# A nanobody against a DP-EP family protein

The starting design is a nanobody that lays its CDR3 along a strand of the target, a DP-EP family protein from Lacimicrobium, while CDR2 covers a neighboring patch.

Target: MTDTPQIEFKVTVDISVTPPVFTIYNQQGHIDNNPINVTENNTRIIYRLKDNNDGLKFIAPEVSDDPHGDITPSISEDGQTLTITDSDADNETICVRLVVIQANSPDTHYVSQDPQIRNRPPA

Starting nanobody: QVQLQESGGGSVQAGGSLKLSCAASGRTSSINAMGWFRQAPGQDREFVATINRRGFPSYADSVKGRFTISRDNAKNTGYLQMNSLKPEDTAVYYCAALMRVPDVGHILSAYWGQGTQVTVSS

Computed backbone of the complex, before any changes:
């Protein structure tokens, strides 16, 4: 019951520059922009905002190249944690871009420059 | 060059339901997400919900579990189902089209409809 694969990251977002800069940190605190290879069904990928002095919250990510609808996002009550569940790791390349807003100016959406998660098909 | 046409507002008693619609026309292929914002008297305009092209919704905390956003891409129409309405939901509700800002490909800005009044009586 606890064998669901899980990968956790921390994210900073610099909205003082244009385009905004998203930086992904692994659990060791090192910058890790490598695509995530998902080979097991129901893999959970967790992003938590850190150093968030701008009042940022996650909203639903942009997803492309997911024709079978395998990506399910979920956002915590406080908007600080985004969880992405990839229900089927098989034969898909999926691009996911993180999206954040400022709570006090929610009519502007900030989108990550590069895909943050890719589901890579087997070679 | 997007036009947004809202409908479905009105008056209802607390605990009731309303469904808002927003029909988009013009350059609808440029719309990255559709959404709803609201403004009560004396308050700033507040985010309610958005739904992106893939159909993923996002909700403000105050409406989670009570409101449901959806879209029909064939009709270029967004919907907001509002259940369990409270007097605090009274506001002008604005449809929004979230579109990429020219020359800045990673920022989306809202383009607004005219608004529709929702009034919830105790």
């Amino acid at each position: 019951m606890t064998d669901t694969p899980q990968i956790e990251f921390k994210v900073t977002v610099d909205i003082s520059v244009t385009p905004p800069v998203f930086t992904i940190y692994n659990q060791q605190g090192h910058i890790d922009n490598n695509p995530i290879n998902v080979t097991e069904n129901n893999t959970r990928i967790i992003y938590r905002l850190k150093d968030n002095n701008d009042g940022l919250k996650f909203i639903a990510p942009e997803v492309s190249d997911d024709p079978h609808g395998d990506i399910t996002p979920s956002i915590s009550e406080d908007g600080q944690t985004l969880t992405i569940t990839d229900s089927d790791a098989d034969n898909e390349t999926i691009c996911v871009r993180l999206v954040v807003i400022q709570a006090n100016s929610p009519d502007t959406h900030y989108v990550s420059q590069d895909p943050q998660i890719r589901n890579r098909p087997p070679a | 060059q997007v036009q947004l046409q809202e409908s479905g507002g009105g008056s209802v008693q607390a605990g009731g339901s309303l469904k808002l619609s927003c029909a988009a026309s013009g350059r609808t292929s440029s719309i990255n997400a559709m959404g709803w914002f609201r403004q009560a008297p004396g308050q700033d305009r507040e985010f309610v919900a958005t739904i992106n092209r893939r159909g993923f919704p996002s909700y403000a905390d105050s409406v989670k579990g009570r409101f449901t956003i959806s879209r029909d891409n064939a009709k270029n129409t967004g919907y907001l189902q509002m259940n369990s309405l409270k007097p605090e939901d009274t506001a002008v509700y604005y449809c929004a089209a979230l579109m990429r800002v020219p020359d800045v490909g990673h920022i989306l800005s809202a383009y607004w409809g005219q608004g529709t009044q929702v009034t919830v009586s105790s």

Numbering is sequential along each chain, without an antibody scheme. All structures and binding effects here are computed, not measured.

Binder H106, L108 and A110 pair backbone to backbone with target V111, H109 and D107, respectively. In CDR2, binder F56 rests on target V63 and P73, and framework aromatics lie against target P106 and D107. Each candidate is built from, and compared with, the incumbent, the best design so far.

## The paired strand and the CDR2 patch

H106M is strongly disfavored by the calculation. Besides pairing with target V111, the histidine packs against target P19, P20 and Q113 and hydrogen-bonds to the backbone of S112. Methionine cannot offer that polar interaction, which may matter, but the candidate has no reliable pose to inspect.

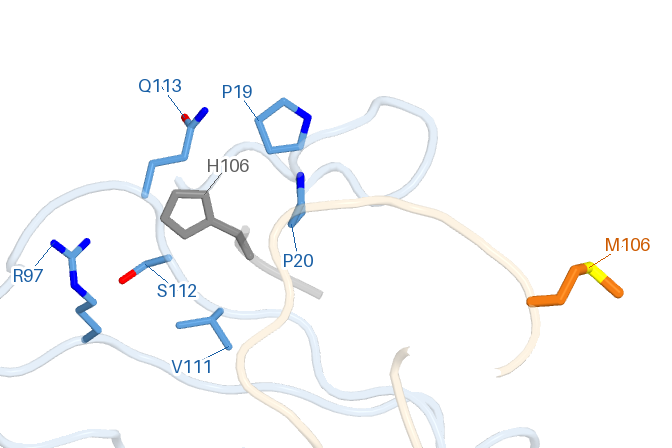
H106M overlaid on the earlier pose near target P19, P20 and V111, with the old side chain gray, the new one orange and target residues blue. Dashes in these pictures mark polar contacts in a single prediction; the text counts only contacts that most of the models share.

With R54Y/S58R/L98F, predicted binding is greatly reduced. In the incumbent, binder R54 forms a salt bridge with target D66, S58 hydrogen-bonds to the backbone of target A60, and L98 leans on target H109. The candidate removes a charge and enlarges the other two side chains; its placement is uncertain, and the effects cannot be separated.

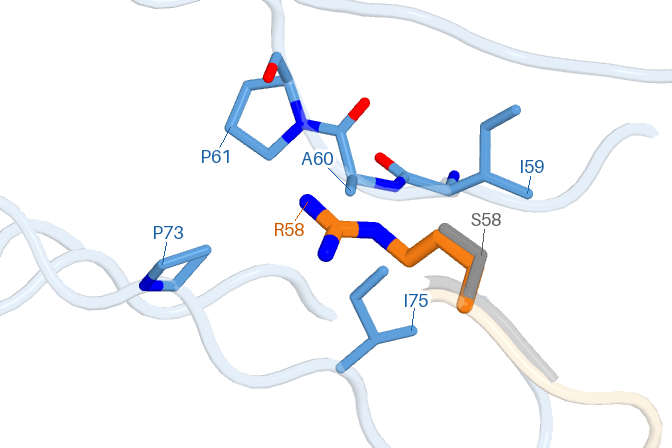
S58R overlaid on the earlier pose beside target I59, A60 and P61.

Computed binding goes down sharply for F56L/R100Y/L108A. The replacements take an aromatic ring from target V63 and P73, remove the salt bridge partner of target E62, and shorten the side chain on target H109. Any of these could explain why no convincing complex emerges.

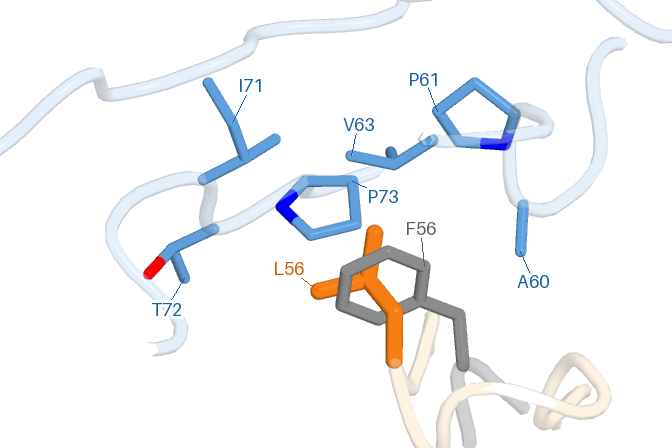
F56L with target P61, V63 and P73.

N52K/F56M/S58I also brings a large drop in predicted binding. Binder N52 and S58 hydrogen-bond to the target backbone at P61 and A60. A long lysine and a nonpolar isoleucine seem poor substitutes for such short polar groups, and the ring at binder 56 goes too. The resulting pose is too doubtful to settle the cause.

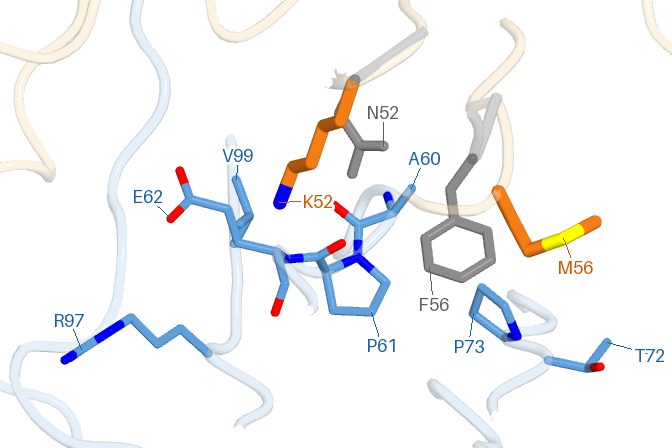
N52K and F56M overlaid on the earlier pose near target P61, E62 and P73.

The calculation disfavors N32Y/S58N/L108Y. Tyrosines replace both the asparagine bonded to target E62 and the leucine on target H109, while the serine beside target I59 grows. Crowding is plausible, though no dependable arrangement is found.

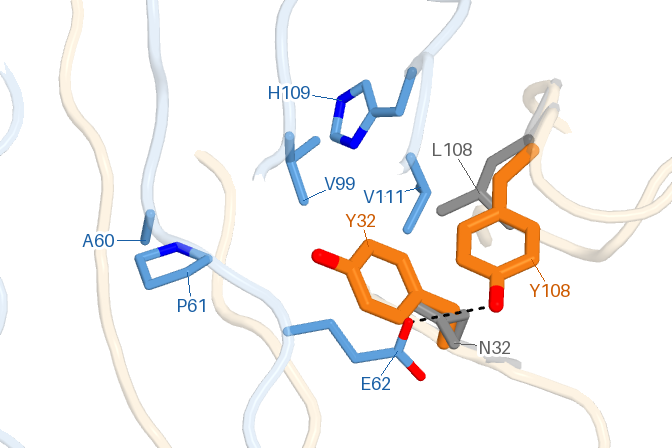
L108Y and N32Y with target E62, H109 and V111.

For T50H/R54F/L108Q, predicted binding is much reduced. Binder T50 only grazes target H109, so the clearer sacrifices are the charge facing target D66 and the nonpolar character of binder L108. The model cannot place the candidate with any assurance.

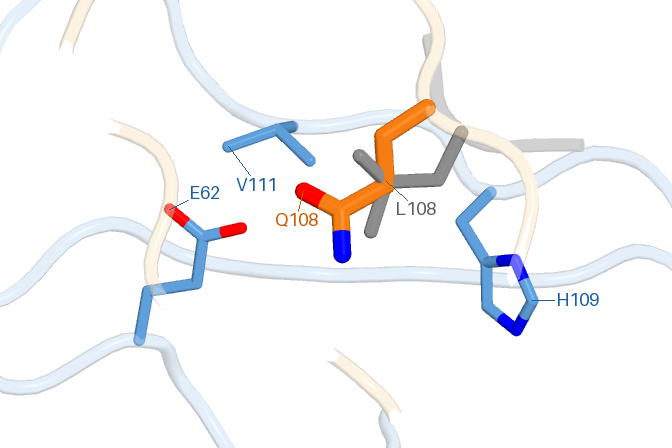
L108Q with target E62, H109 and V111.

N52V/R54A/L108R sends computed binding far down, again without a settled pose. Valine cannot repeat the hydrogen bond to target P61, alanine cannot pair with target D66, and arginine brings charge where leucine packs on target H109. The incumbent is still the starting design.

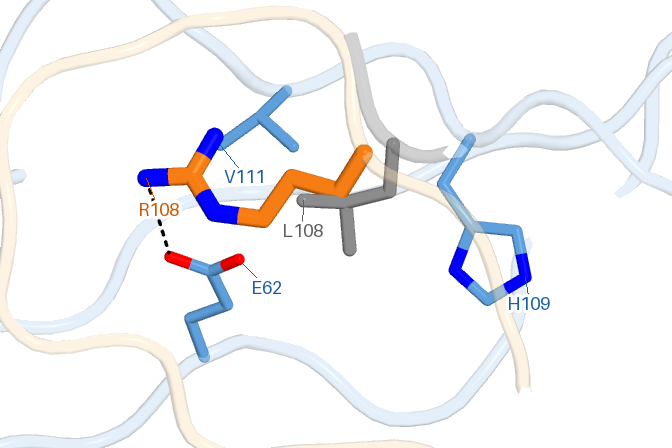
L108R with target E62, H109 and V111.

## The proline pair and the surrounding loops

H106E is favored by the calculation and becomes the incumbent. Glutamate keeps the packing on target P19, P20, V111 and Q113 and the backbone pairing with V111, but hydrogen-bonds to Q113 instead of S112. Given the methionine result, the site appears to prefer a side chain with a polar tip. The gain comes despite losses elsewhere: the bond from binder N32 to target E62, and the packing of binder F37 on target D107 and binder I107 on target Y110.

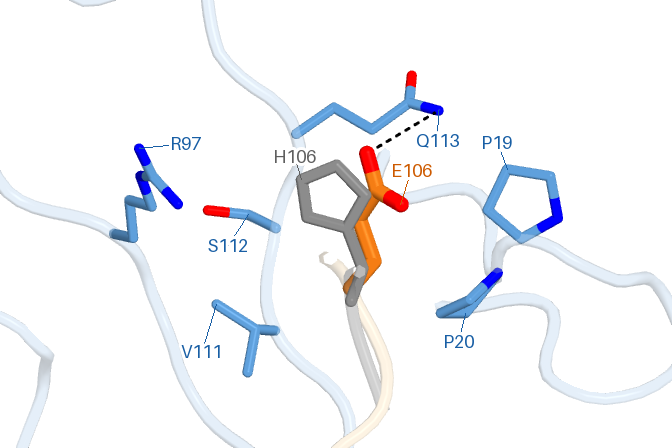
H106E with target P19, P20, V111, S112 and Q113.

Predicted binding is heavily reduced by N32D/P57L/S58K. Binder N32 and P57 have only marginal contact with target E62 and A60. Aspartate might nevertheless repel E62, leucine could reshape CDR2, and lysine replaces the compact serine bonded to A60. With no trustworthy pose, these remain conjectures.

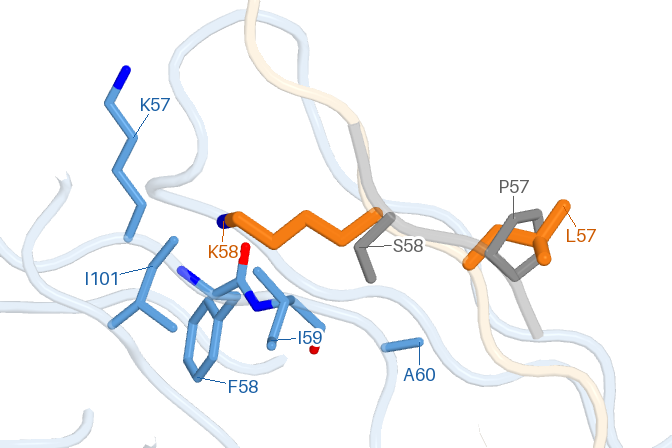
S58K and P57L overlaid on the earlier pose near target K57, I59 and A60.

N32W/E106W/S109Y is strongly disfavored. Large aromatics replace the glutamate fitted against target P19, P20 and Q113, and two small residues that skim target E62 and D107. The added bulk may not fit, and the candidate finds no well-defined binding mode.

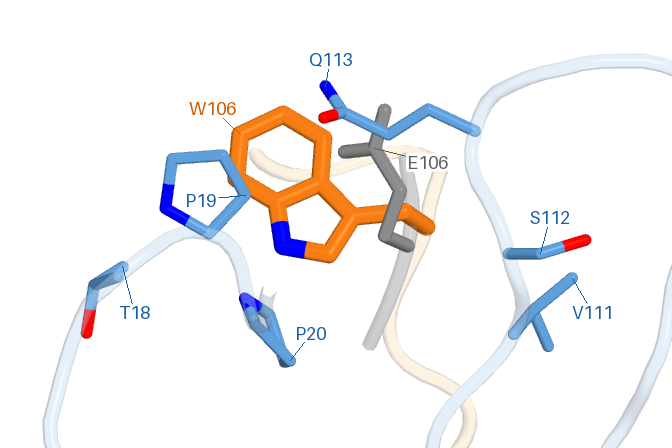
E106W with target P19, P20, V111 and Q113.

Computed binding goes up substantially with F56W/V104I/G105D, the new incumbent. Tryptophan retains the contacts with target V63 and P73 and extends to A60, P61 and I71, a nonpolar surface suited to a broad ring. Binder I104 keeps target P19 but leaves T18, while binder D105 brushes target R97, V111 and Q113 where glycine had no lasting contact. Binder F37 also regains target D107. The wider aromatic packing is the most visible explanation, although no replacement is tested alone.

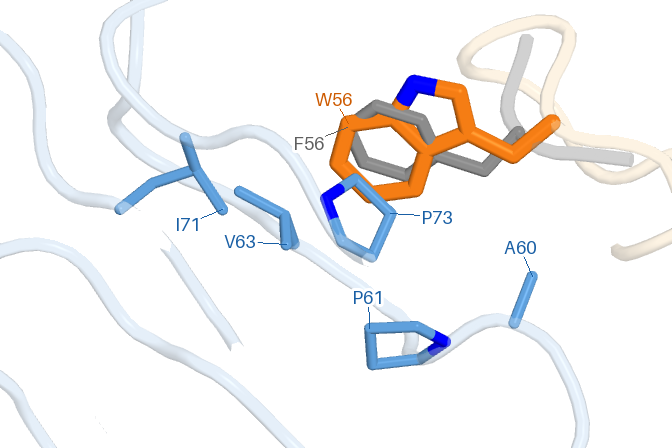
F56W with target A60, P61, V63, I71 and P73.

## Around target H109 and E62

The calculation strongly disfavors L98F. The leucine packs on target H109, and a rigid, larger ring may be hard to accommodate in this incumbent. The modelled complex is too uncertain to show why.

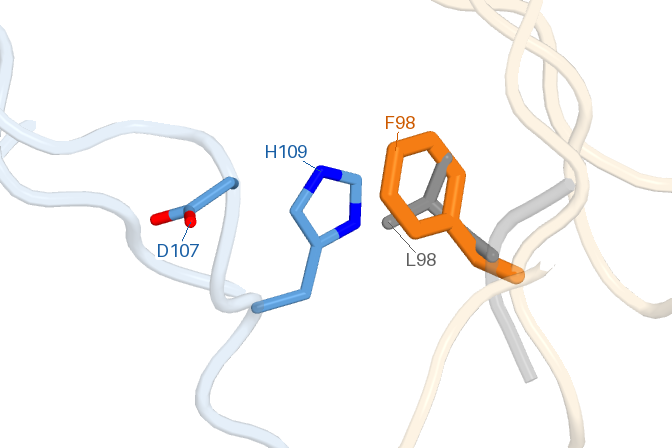
L98F overlaid on the earlier pose beside target D107 and H109.

L108A greatly reduces predicted binding and leaves the pose unresolved. The leucine now packs on both target H109 and V111, besides pairing with the H109 backbone. Alanine could in principle keep that pairing, so the side chain's packing probably matters in its own right.

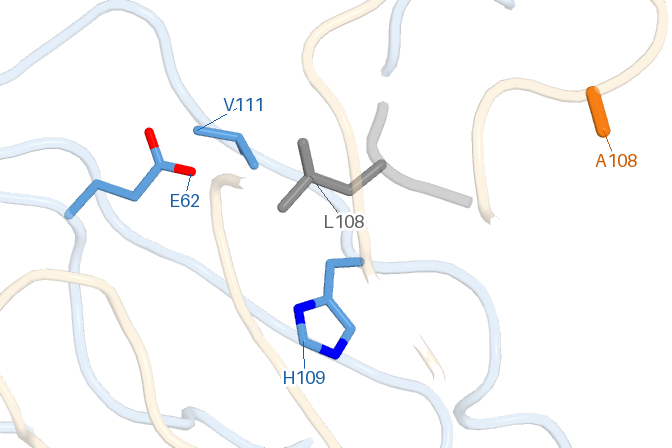
L108A overlaid on the earlier pose near target H109 and V111.

With N32S/L98F/D103G, predicted binding is improved, and these replacements are carried forward. Binder F98 packs on target H109 and also reaches D107. Binder S32, like the asparagine, hardly meets target E62, and neither residue at binder 103 has persistent target contact. Since L98F alone is disfavored on the same incumbent, one or both companions change its outcome. A smaller side chain or a more flexible loop might make room for the ring, but the contacts do not reveal how.

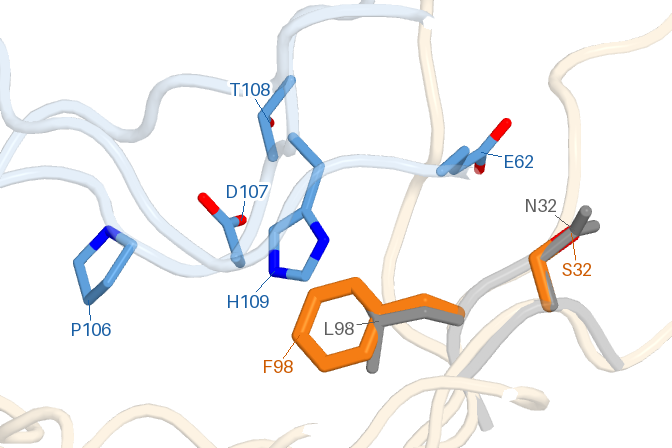
L98F and N32S with target E62, D107 and H109.

Computed binding goes down steeply for R100K/I107L/S109V. Binder R100 bridges to target E62 despite lying near the positive target R97; binder I107 packs on target P20, and binder S109 just reaches target D107. Lysine keeps the charge but changes its hydrogen-bonding geometry, leucine moves a branch, and valine drops a hydroxyl. No credible pose shows which matters.

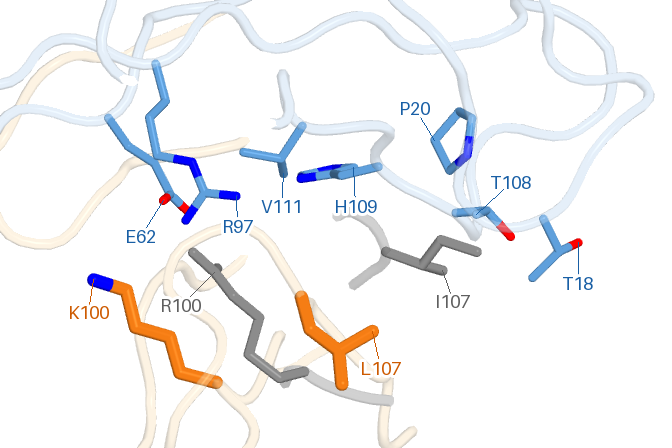
I107L and R100K overlaid on the earlier pose near target P20, E62 and R97.

## The interface as a whole

The best design carries N32S/F56W/L98F/D103G/V104I/G105D/H106E. Its predicted binding is much improved over the start, and its interface is modelled with confidence.

Final nanobody: QVQLQESGGGSVQAGGSLKLSCAASGRTSSISAMGWFRQAPGQDREFVATINRRGWPSYADSVKGRFTISRDNAKNTGYLQMNSLKPEDTAVYYCAAFMRVPGIDEILSAYWGQGTQVTVSS

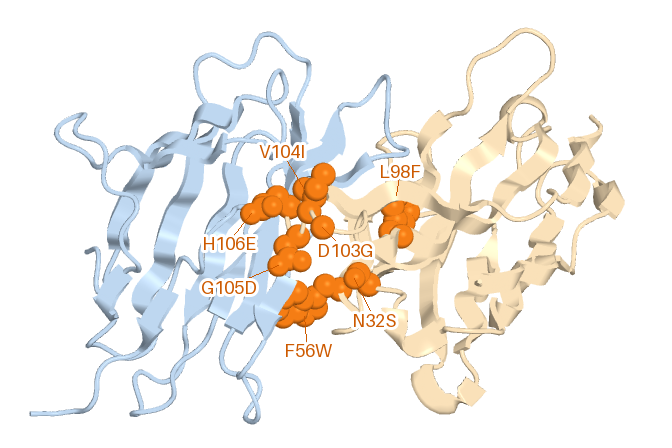
The final complex, with the target pale blue, the binder pale orange and side chains that differ from the start as orange spheres.

The predictions favor a CDR3 whose positions 106, 108 and 110 pair with the target strand. Single replacements give the firmest guidance: glutamate at binder 106, against target P19, P20 and Q113, and leucine at binder 108, over target H109 and V111. Methionine at the first and alanine at the second are best avoided.

Evidence from combinations favors tryptophan at binder 56, on the nonpolar patch around target V63 and P73, with short polar N52 and S58 bonding to the target backbone. Binder R100 supplies a positive partner for target E62, binder I104 and I107 cover target P19 and P20, and framework F37, F47 and W112 pack around target P106 and D107. Every candidate replacing binder R54 is disfavored, though always with other changes, and its salt bridge is not among the final contacts.

Phenylalanine at binder 98 is favored only alongside S32 and G103. More generally, the predictions discourage combinations that enlarge the short polar CDR2 residues, remove the ring at binder 56 or give up the leucine at binder 108.